A tryptophan on a loop marks one end of this site on an RNA methyltransferase from Alphaproteobacteria. Beyond it, a largely helical surface runs from nonpolar side chains to a cluster of charged ones. No experiment lies behind the structures or binding outcomes described here; all are predictions.

Target sequence: MTMTRKFLLVADGSDESRMAAYFAARRARNTGGAVTILAVAEADGSGELWLGVGEAMRAEALTRAETALECLAEDVEEVTGARPEVILREGVMLDELRKLISEDDAIAILVLGAAPEGDGPGPLVAGLARGKGLFDERVIPVTVIPAGLTREQLKALA

Starting minibinder, 85 residues: PSEAEVDGLFEQIKQILAEARAATQDEQFEALLAQLDDIFAELDGMDPDHEGVQALRMFANVAYPSVQAVMGRQRRRRARAARRQ

Modelled complex:
Amino acid sequence: MTMTRKFLLVADGSDESRMAAYFAARRARNTGGAVTILAVAEADGSGELWLGVGEAMRAEALTRAETALECLAEDVEEVTGARPEVILREGVMLDELRKLISEDDAIAILVLGAAPEGDGPGPLVAGLARGKGLFDERVIPVTVIPAGLTREQLKALA
Amino acid sequence: PSEAEVDGLFEQIKQILAEARAATQDEQFEALLAQLDDIFAELDGMDPDHEGVQALRMFANVAYPSVQAVMGRQRRRRARAARRQ
């Protein structure tokens, strides 16, 4: 039997991540695959300043990451009918993303949304365009959902 | 700033986060964000080299997007509920 193919998403609370999640969920539904969602709590660690603030900041970074995860999980479940795999990590986004792709051979495709404005599509998308520095031994396709697409357009393209 | 002022602001930010977890309506979240704006304004009037002020500014910078994220989640939950009746 073949392994279930996983579409990997990154939850960061952005609207573009929700569009990427919609596309990934439609693709998973159409192909019999599954969705996996990663959120990374990146704490600003100045833990030596005021007692308790560092712990409170880490706790809140975790809460924010959990909220982003659950928001995407709810969106995905609405489309596929199945609860996606949710993974919460602490650390640096690119490092934890690289580790997860290395650890789980079933992750076949990374789906990201591009930010609609600013100096480009966002640091994660820009970093991944180089390819070489973001994957260890295993390279997977990355699908970038540009700004400006509607859910109806994404449904038709999935 | 006195130690009591710094500790008071720390407790206020914690209370704002706790209230955000219980809130459901946009007006509640908007009030909490306004309270954080007031806290930023208070910190702006304090010694920027004070360790407690630096820590509180960092904490408030974490708290603000956290309140916004919970507000967004509640908006979506209400929208879904409205579609179902």

The binder engaged the site through its first and third helices. Its V6, F10 and F59 covered the target's nonpolar stretch from W50 to M57, its R21 and S66 met target E60, and arginines late in helix 3 reached the target's E74, D75 and E78. Each variant was compared with the working design, the best binder up to that point.

The first variant, P65G+R76H, replaced two helix 3 residues: a proline resting on target R64, and an arginine touching the target's C71 and like-charged R18. It was computed to be favorable and became the working design. G65 only grazed R64, while H76 stayed against R18 and hydrogen-bonded to target D75. Less charge repulsion or removal of a helix-straining proline may have helped, but the effects were not separated.

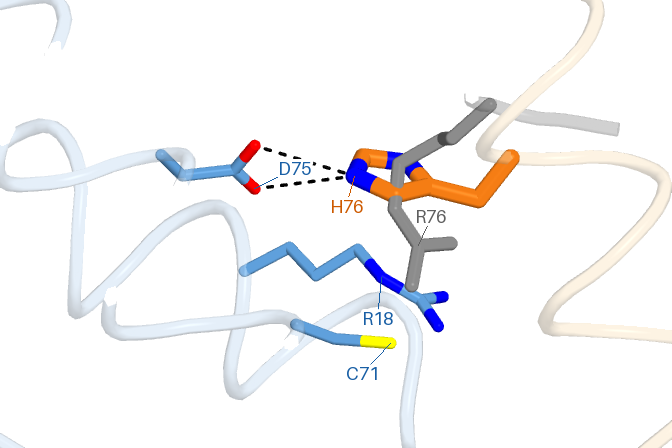
R76H is shown with the old side chain gray, the new one orange, and target residues R18, C71 and D75 blue. Each close-up shows one of several predicted models, with close polar atoms joined by dashes; a bond that most other predictions lack is treated as absent in the text.

In R21M+A69L, the helix 1 arginine had formed a salt bridge with target E60, and the helix 3 alanine had scarcely reached target R64. The pair was computed to be unfavorable. M21 lay against target T63 and L69 against target R64 and T67, while binder V62 left target M57. The added packing perhaps failed to repay the lost interactions.

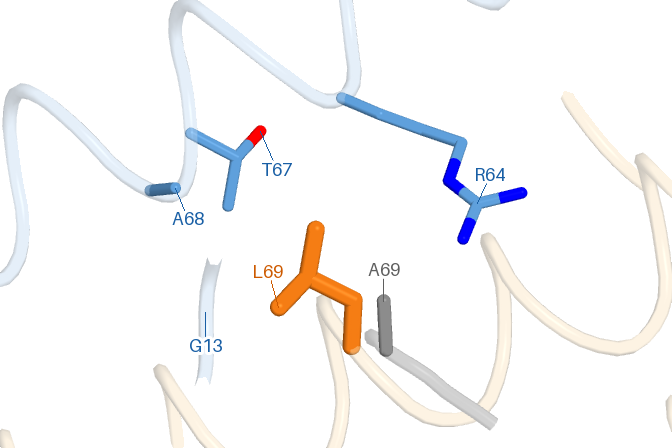
A69L is shown beside target G13, R64, T67 and A68.

V6L+H76R enlarged a helix 1 valine touching target W50 and replaced the histidine bonded to target D75. The computed effect was neutral, so the working design stood. L6 still met W50, whereas R76 lacked the hydrogen bond and sat near target R18. Either that cost was small here or the leucine offset it.

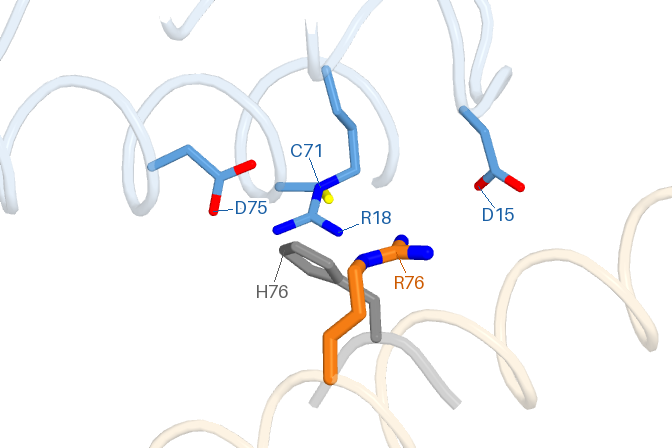
H76R appears with target D15, R18, C71 and D75.

F59R exchanged a helix 3 ring seated on the target's V53, A56 and M57 for arginine. This was computed to be strongly unfavorable, and the binder could no longer be placed reliably. A charged group probably could not recover the cost of shedding water on so nonpolar a patch.

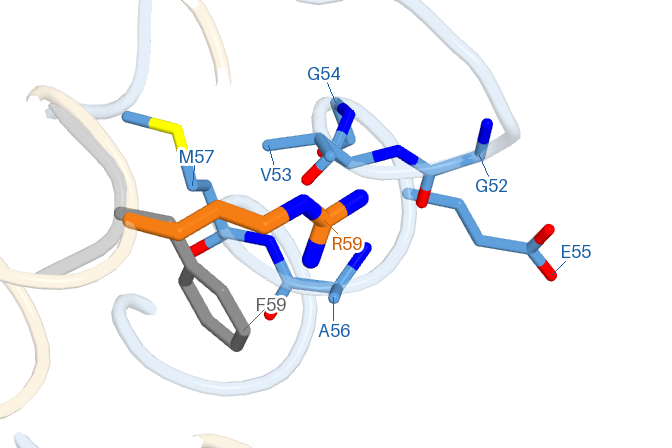
F59R is overlaid on the earlier design's pose, near target residues G52 through M57.

A69F altered only the alanine at the fringe of target R64. It was computed to make little difference and was set aside. The ring reached the target's G13, T67 and A68, but binder H76 lost its bond to target D75 and binder E3 left target W50, so gains and losses may have cancelled.

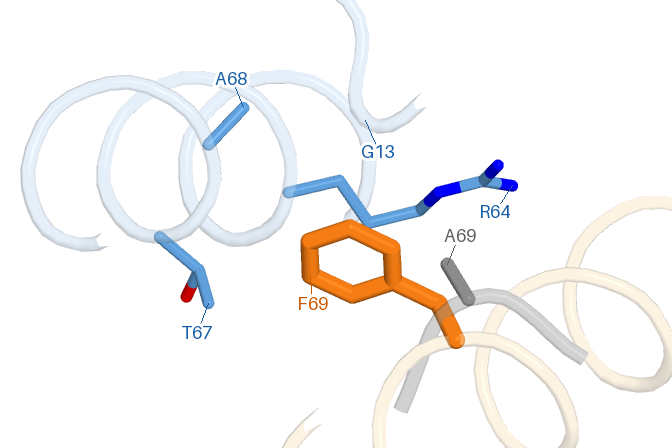
A69F is drawn among target G13, R64, T67 and A68.

R73N shortened a helix 3 arginine that by then leaned on target T67. Computed to be favorable, it entered the working design. N73 hydrogen-bonded to target R18 and touched target C71, and binder H76 settled against target D75. A compact, uncharged side chain plausibly suited the neighborhood of R18 better than another cation.

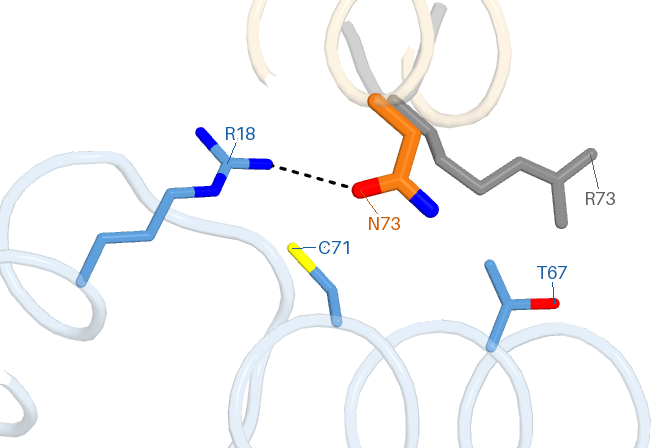
R73N is shown with target R18, T67 and C71.

R21L+E51I substituted nonpolar residues for the arginine paired with target E60 and a helix 3 glutamate that skimmed target L49. The combination was computed to be highly unfavorable, with no dependable bound arrangement. Loss of the salt bridge may have contributed, though neither mutation was tested alone.

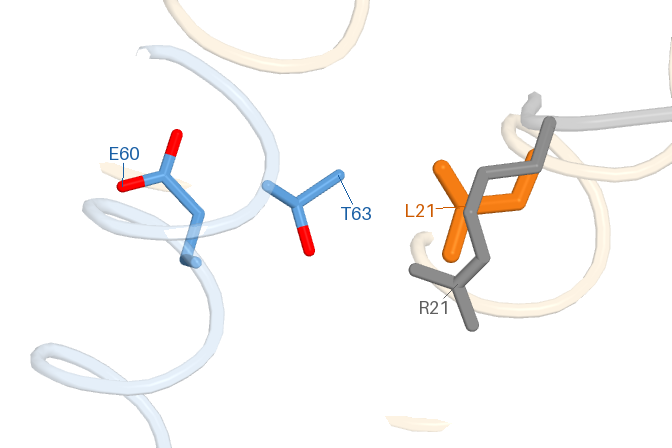
R21L appears beside target E60 and T63.

G65S+H76R changed the glycine near target R64 and the histidine lying against target R18 and D75. By a wide margin, it was computed to be unfavorable. S65 contacted R64, while R76 gave up the D75 hydrogen bond and brought positive charge toward R18. Since H76R had been tolerated alongside V6L, the penalty may have involved the serine or the new setting with binder N73.

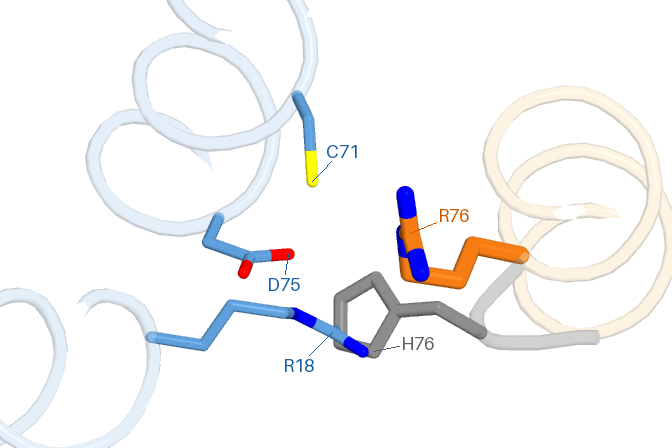
H76R is drawn with target R18, C71 and D75.

E51W+V62I added bulk at two helix 3 positions, the glutamate marginally touching target L49 and a valine against target M57 and E60. The result was computed to be markedly unfavorable. W51 reached target W50 and I62 kept the valine's partners, so the contacts did not explain the decline.

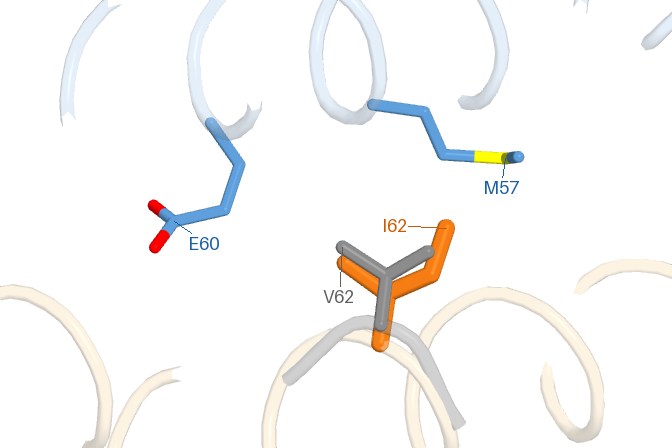
V62I is shown next to target M57 and E60.

A69F+N73V replaced the alanine bordering target R64 and the asparagine bonded to target R18. This variant was computed to be favorable, and both mutations were carried forward. F69 spread over the target's G13, R64, T67 and A68, while V73 gave up the hydrogen bond and met target T67 and C71. As A69F had been neutral beside R73, the ring may have needed a small nonpolar neighbor one turn away, although the valine alone could have been responsible.

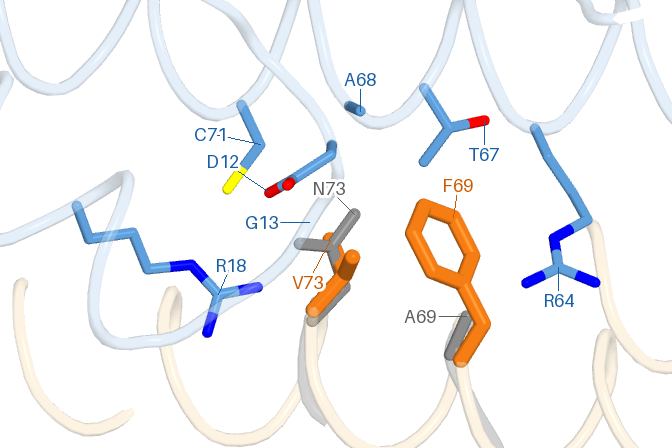
A69F+N73V is shown amid target residues including G13, R64, T67, A68 and C71.

R77M+R84V removed arginines late in helix 3 that formed salt bridges with target E74 and E78, respectively. The change was computed to be neutral and was not kept. M77 found no lasting partner and V84 hardly reached E78, suggesting that these bridges contributed little, as is common for exposed ion pairs.

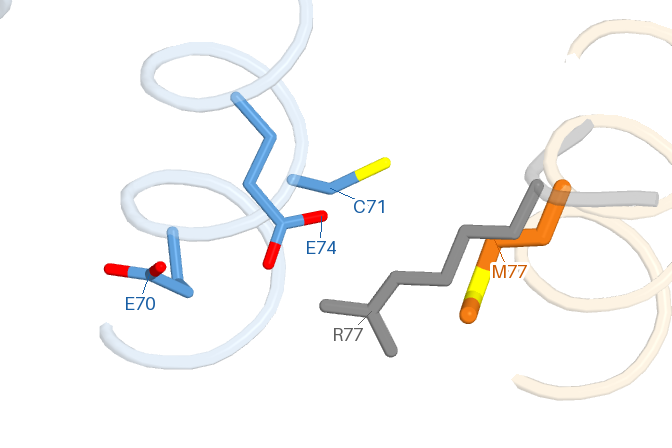
R77M appears with target E70, C71 and E74.

In R21Q+R83Q, the first arginine now rested on target T63, and the second lay against the like-charged target R151. Predicted binding was essentially unchanged, and both arginines stayed. Q21 preserved the T63 contact, while Q83 disengaged. Any relief of repulsion may have been balanced by lost packing, including that of binder S66 on target R64.

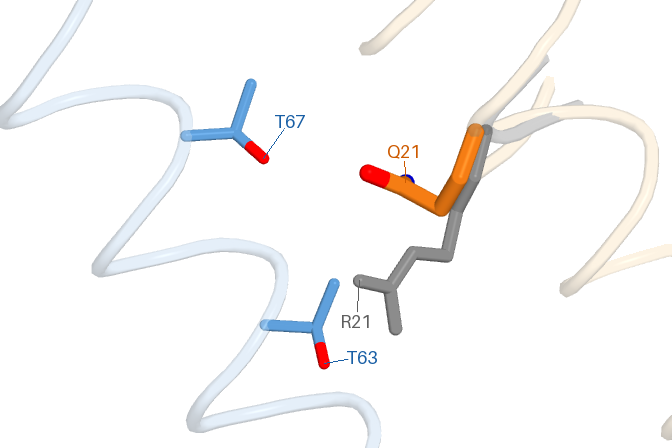
R21Q is drawn near target T63 and T67.

G65D put an acid in place of the glycine that grazed target R64. It was computed to be neither favorable nor unfavorable, and glycine remained. The aspartate made equally faint contact and formed no salt bridge, which probably left its charge little to offer.

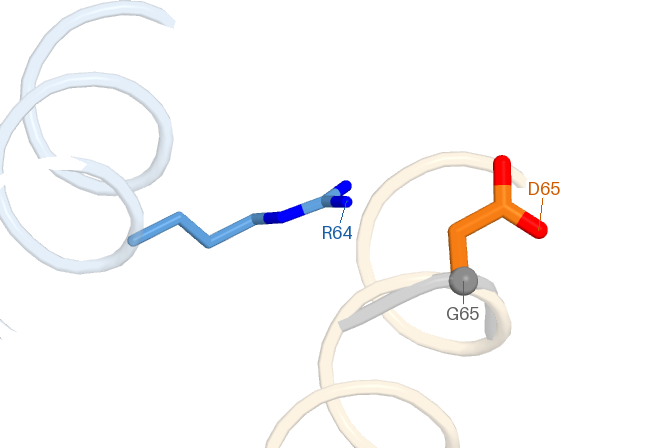
G65D is shown beside target R64.

F59I+H76Q replaced both the ring on the target's V53, A56 and M57 and the histidine bonded to target D75. Together they were computed to be strongly unfavorable. I59 lost V53, Q76 bonded to target R18 instead of D75, and binder F10 and A55 lost contact with target A56 and V53, respectively. Poorer coverage of the nonpolar patch was a likely cause, though the glutamine may have shared the blame.

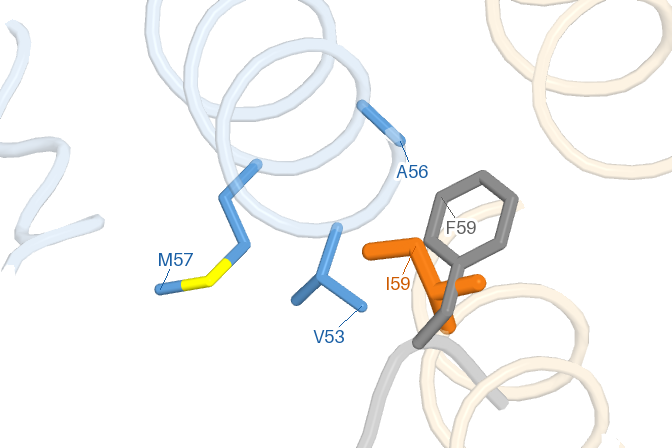
F59I appears with target V53, A56 and M57.

F10L trimmed a helix 1 side chain spanning the target's G52, V53 and A56. With a neutral computed outcome, it was not adopted. L10 held G52 and V53 while binder K14 reached A56, possibly compensating, although binder V62 lost its contacts.

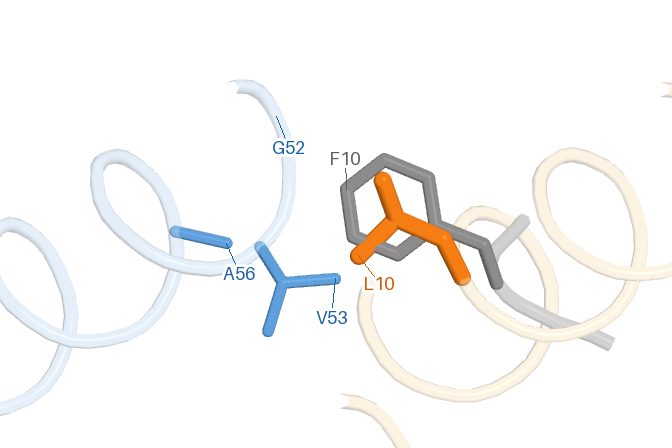
F10L is drawn against target G52, V53 and A56.

V73W introduced a large ring where valine touched target T67 and C71. The mutation was computed to be unfavorable. W73 kept those partners and added target E70, but binder V62 parted from target M57. The bulk may have disturbed the seating of helix 3.

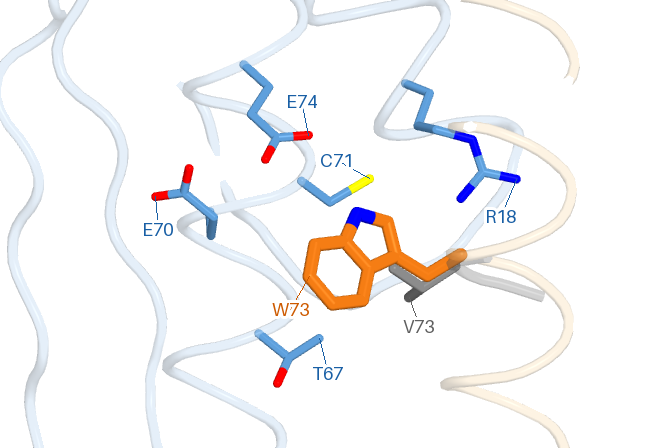
V73W is shown with target R18, T67, E70, C71 and E74.

The best design overall carried P65G+A69F+R73V+R76H relative to the start. It was computed to be far more favorable than that design, with a confidently predicted interface.

Final sequence: PSEAEVDGLFEQIKQILAEARAATQDEQFEALLAQLDDIFAELDGMDPDHEGVQALRMFANVAYGSVQFVMGVQRHRRARAARRQ

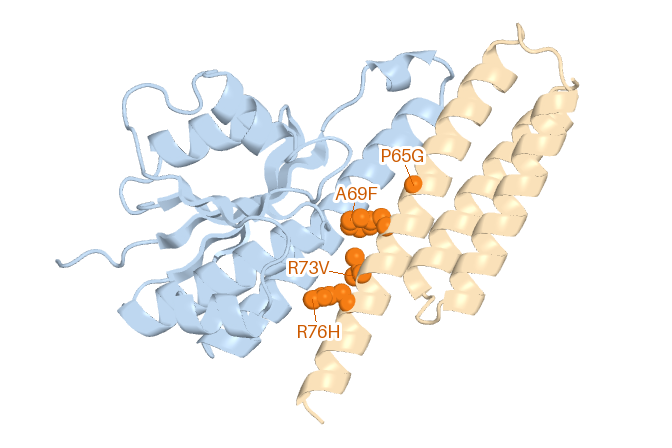
The whole final complex is shown with the target pale blue, the binder pale orange, and side chains that differ from the start as orange spheres.

The predictions favored a binder that covered the target's W50-to-M57 stretch with nonpolar side chains, notably phenylalanine at binder position 59, with leucine tolerated at 6 and 10. Near the middle, they favored binder V62 and S66 against target E60, followed by an aromatic residue at 69 paired with a compact valine at 73. At the charged end, the preferred arrangement had binder H76 bonded to target D75 and binder R80 bridging target E74 and D75, while the arginines at 77, 83 and 84 appeared replaceable. The predictions argued against arginine at 59 and bulky side chains at 73. Less certainly, because the mutations came in pairs, they also disfavored isoleucine at 59, proline at 65 and nonpolar replacements at 21 and 51.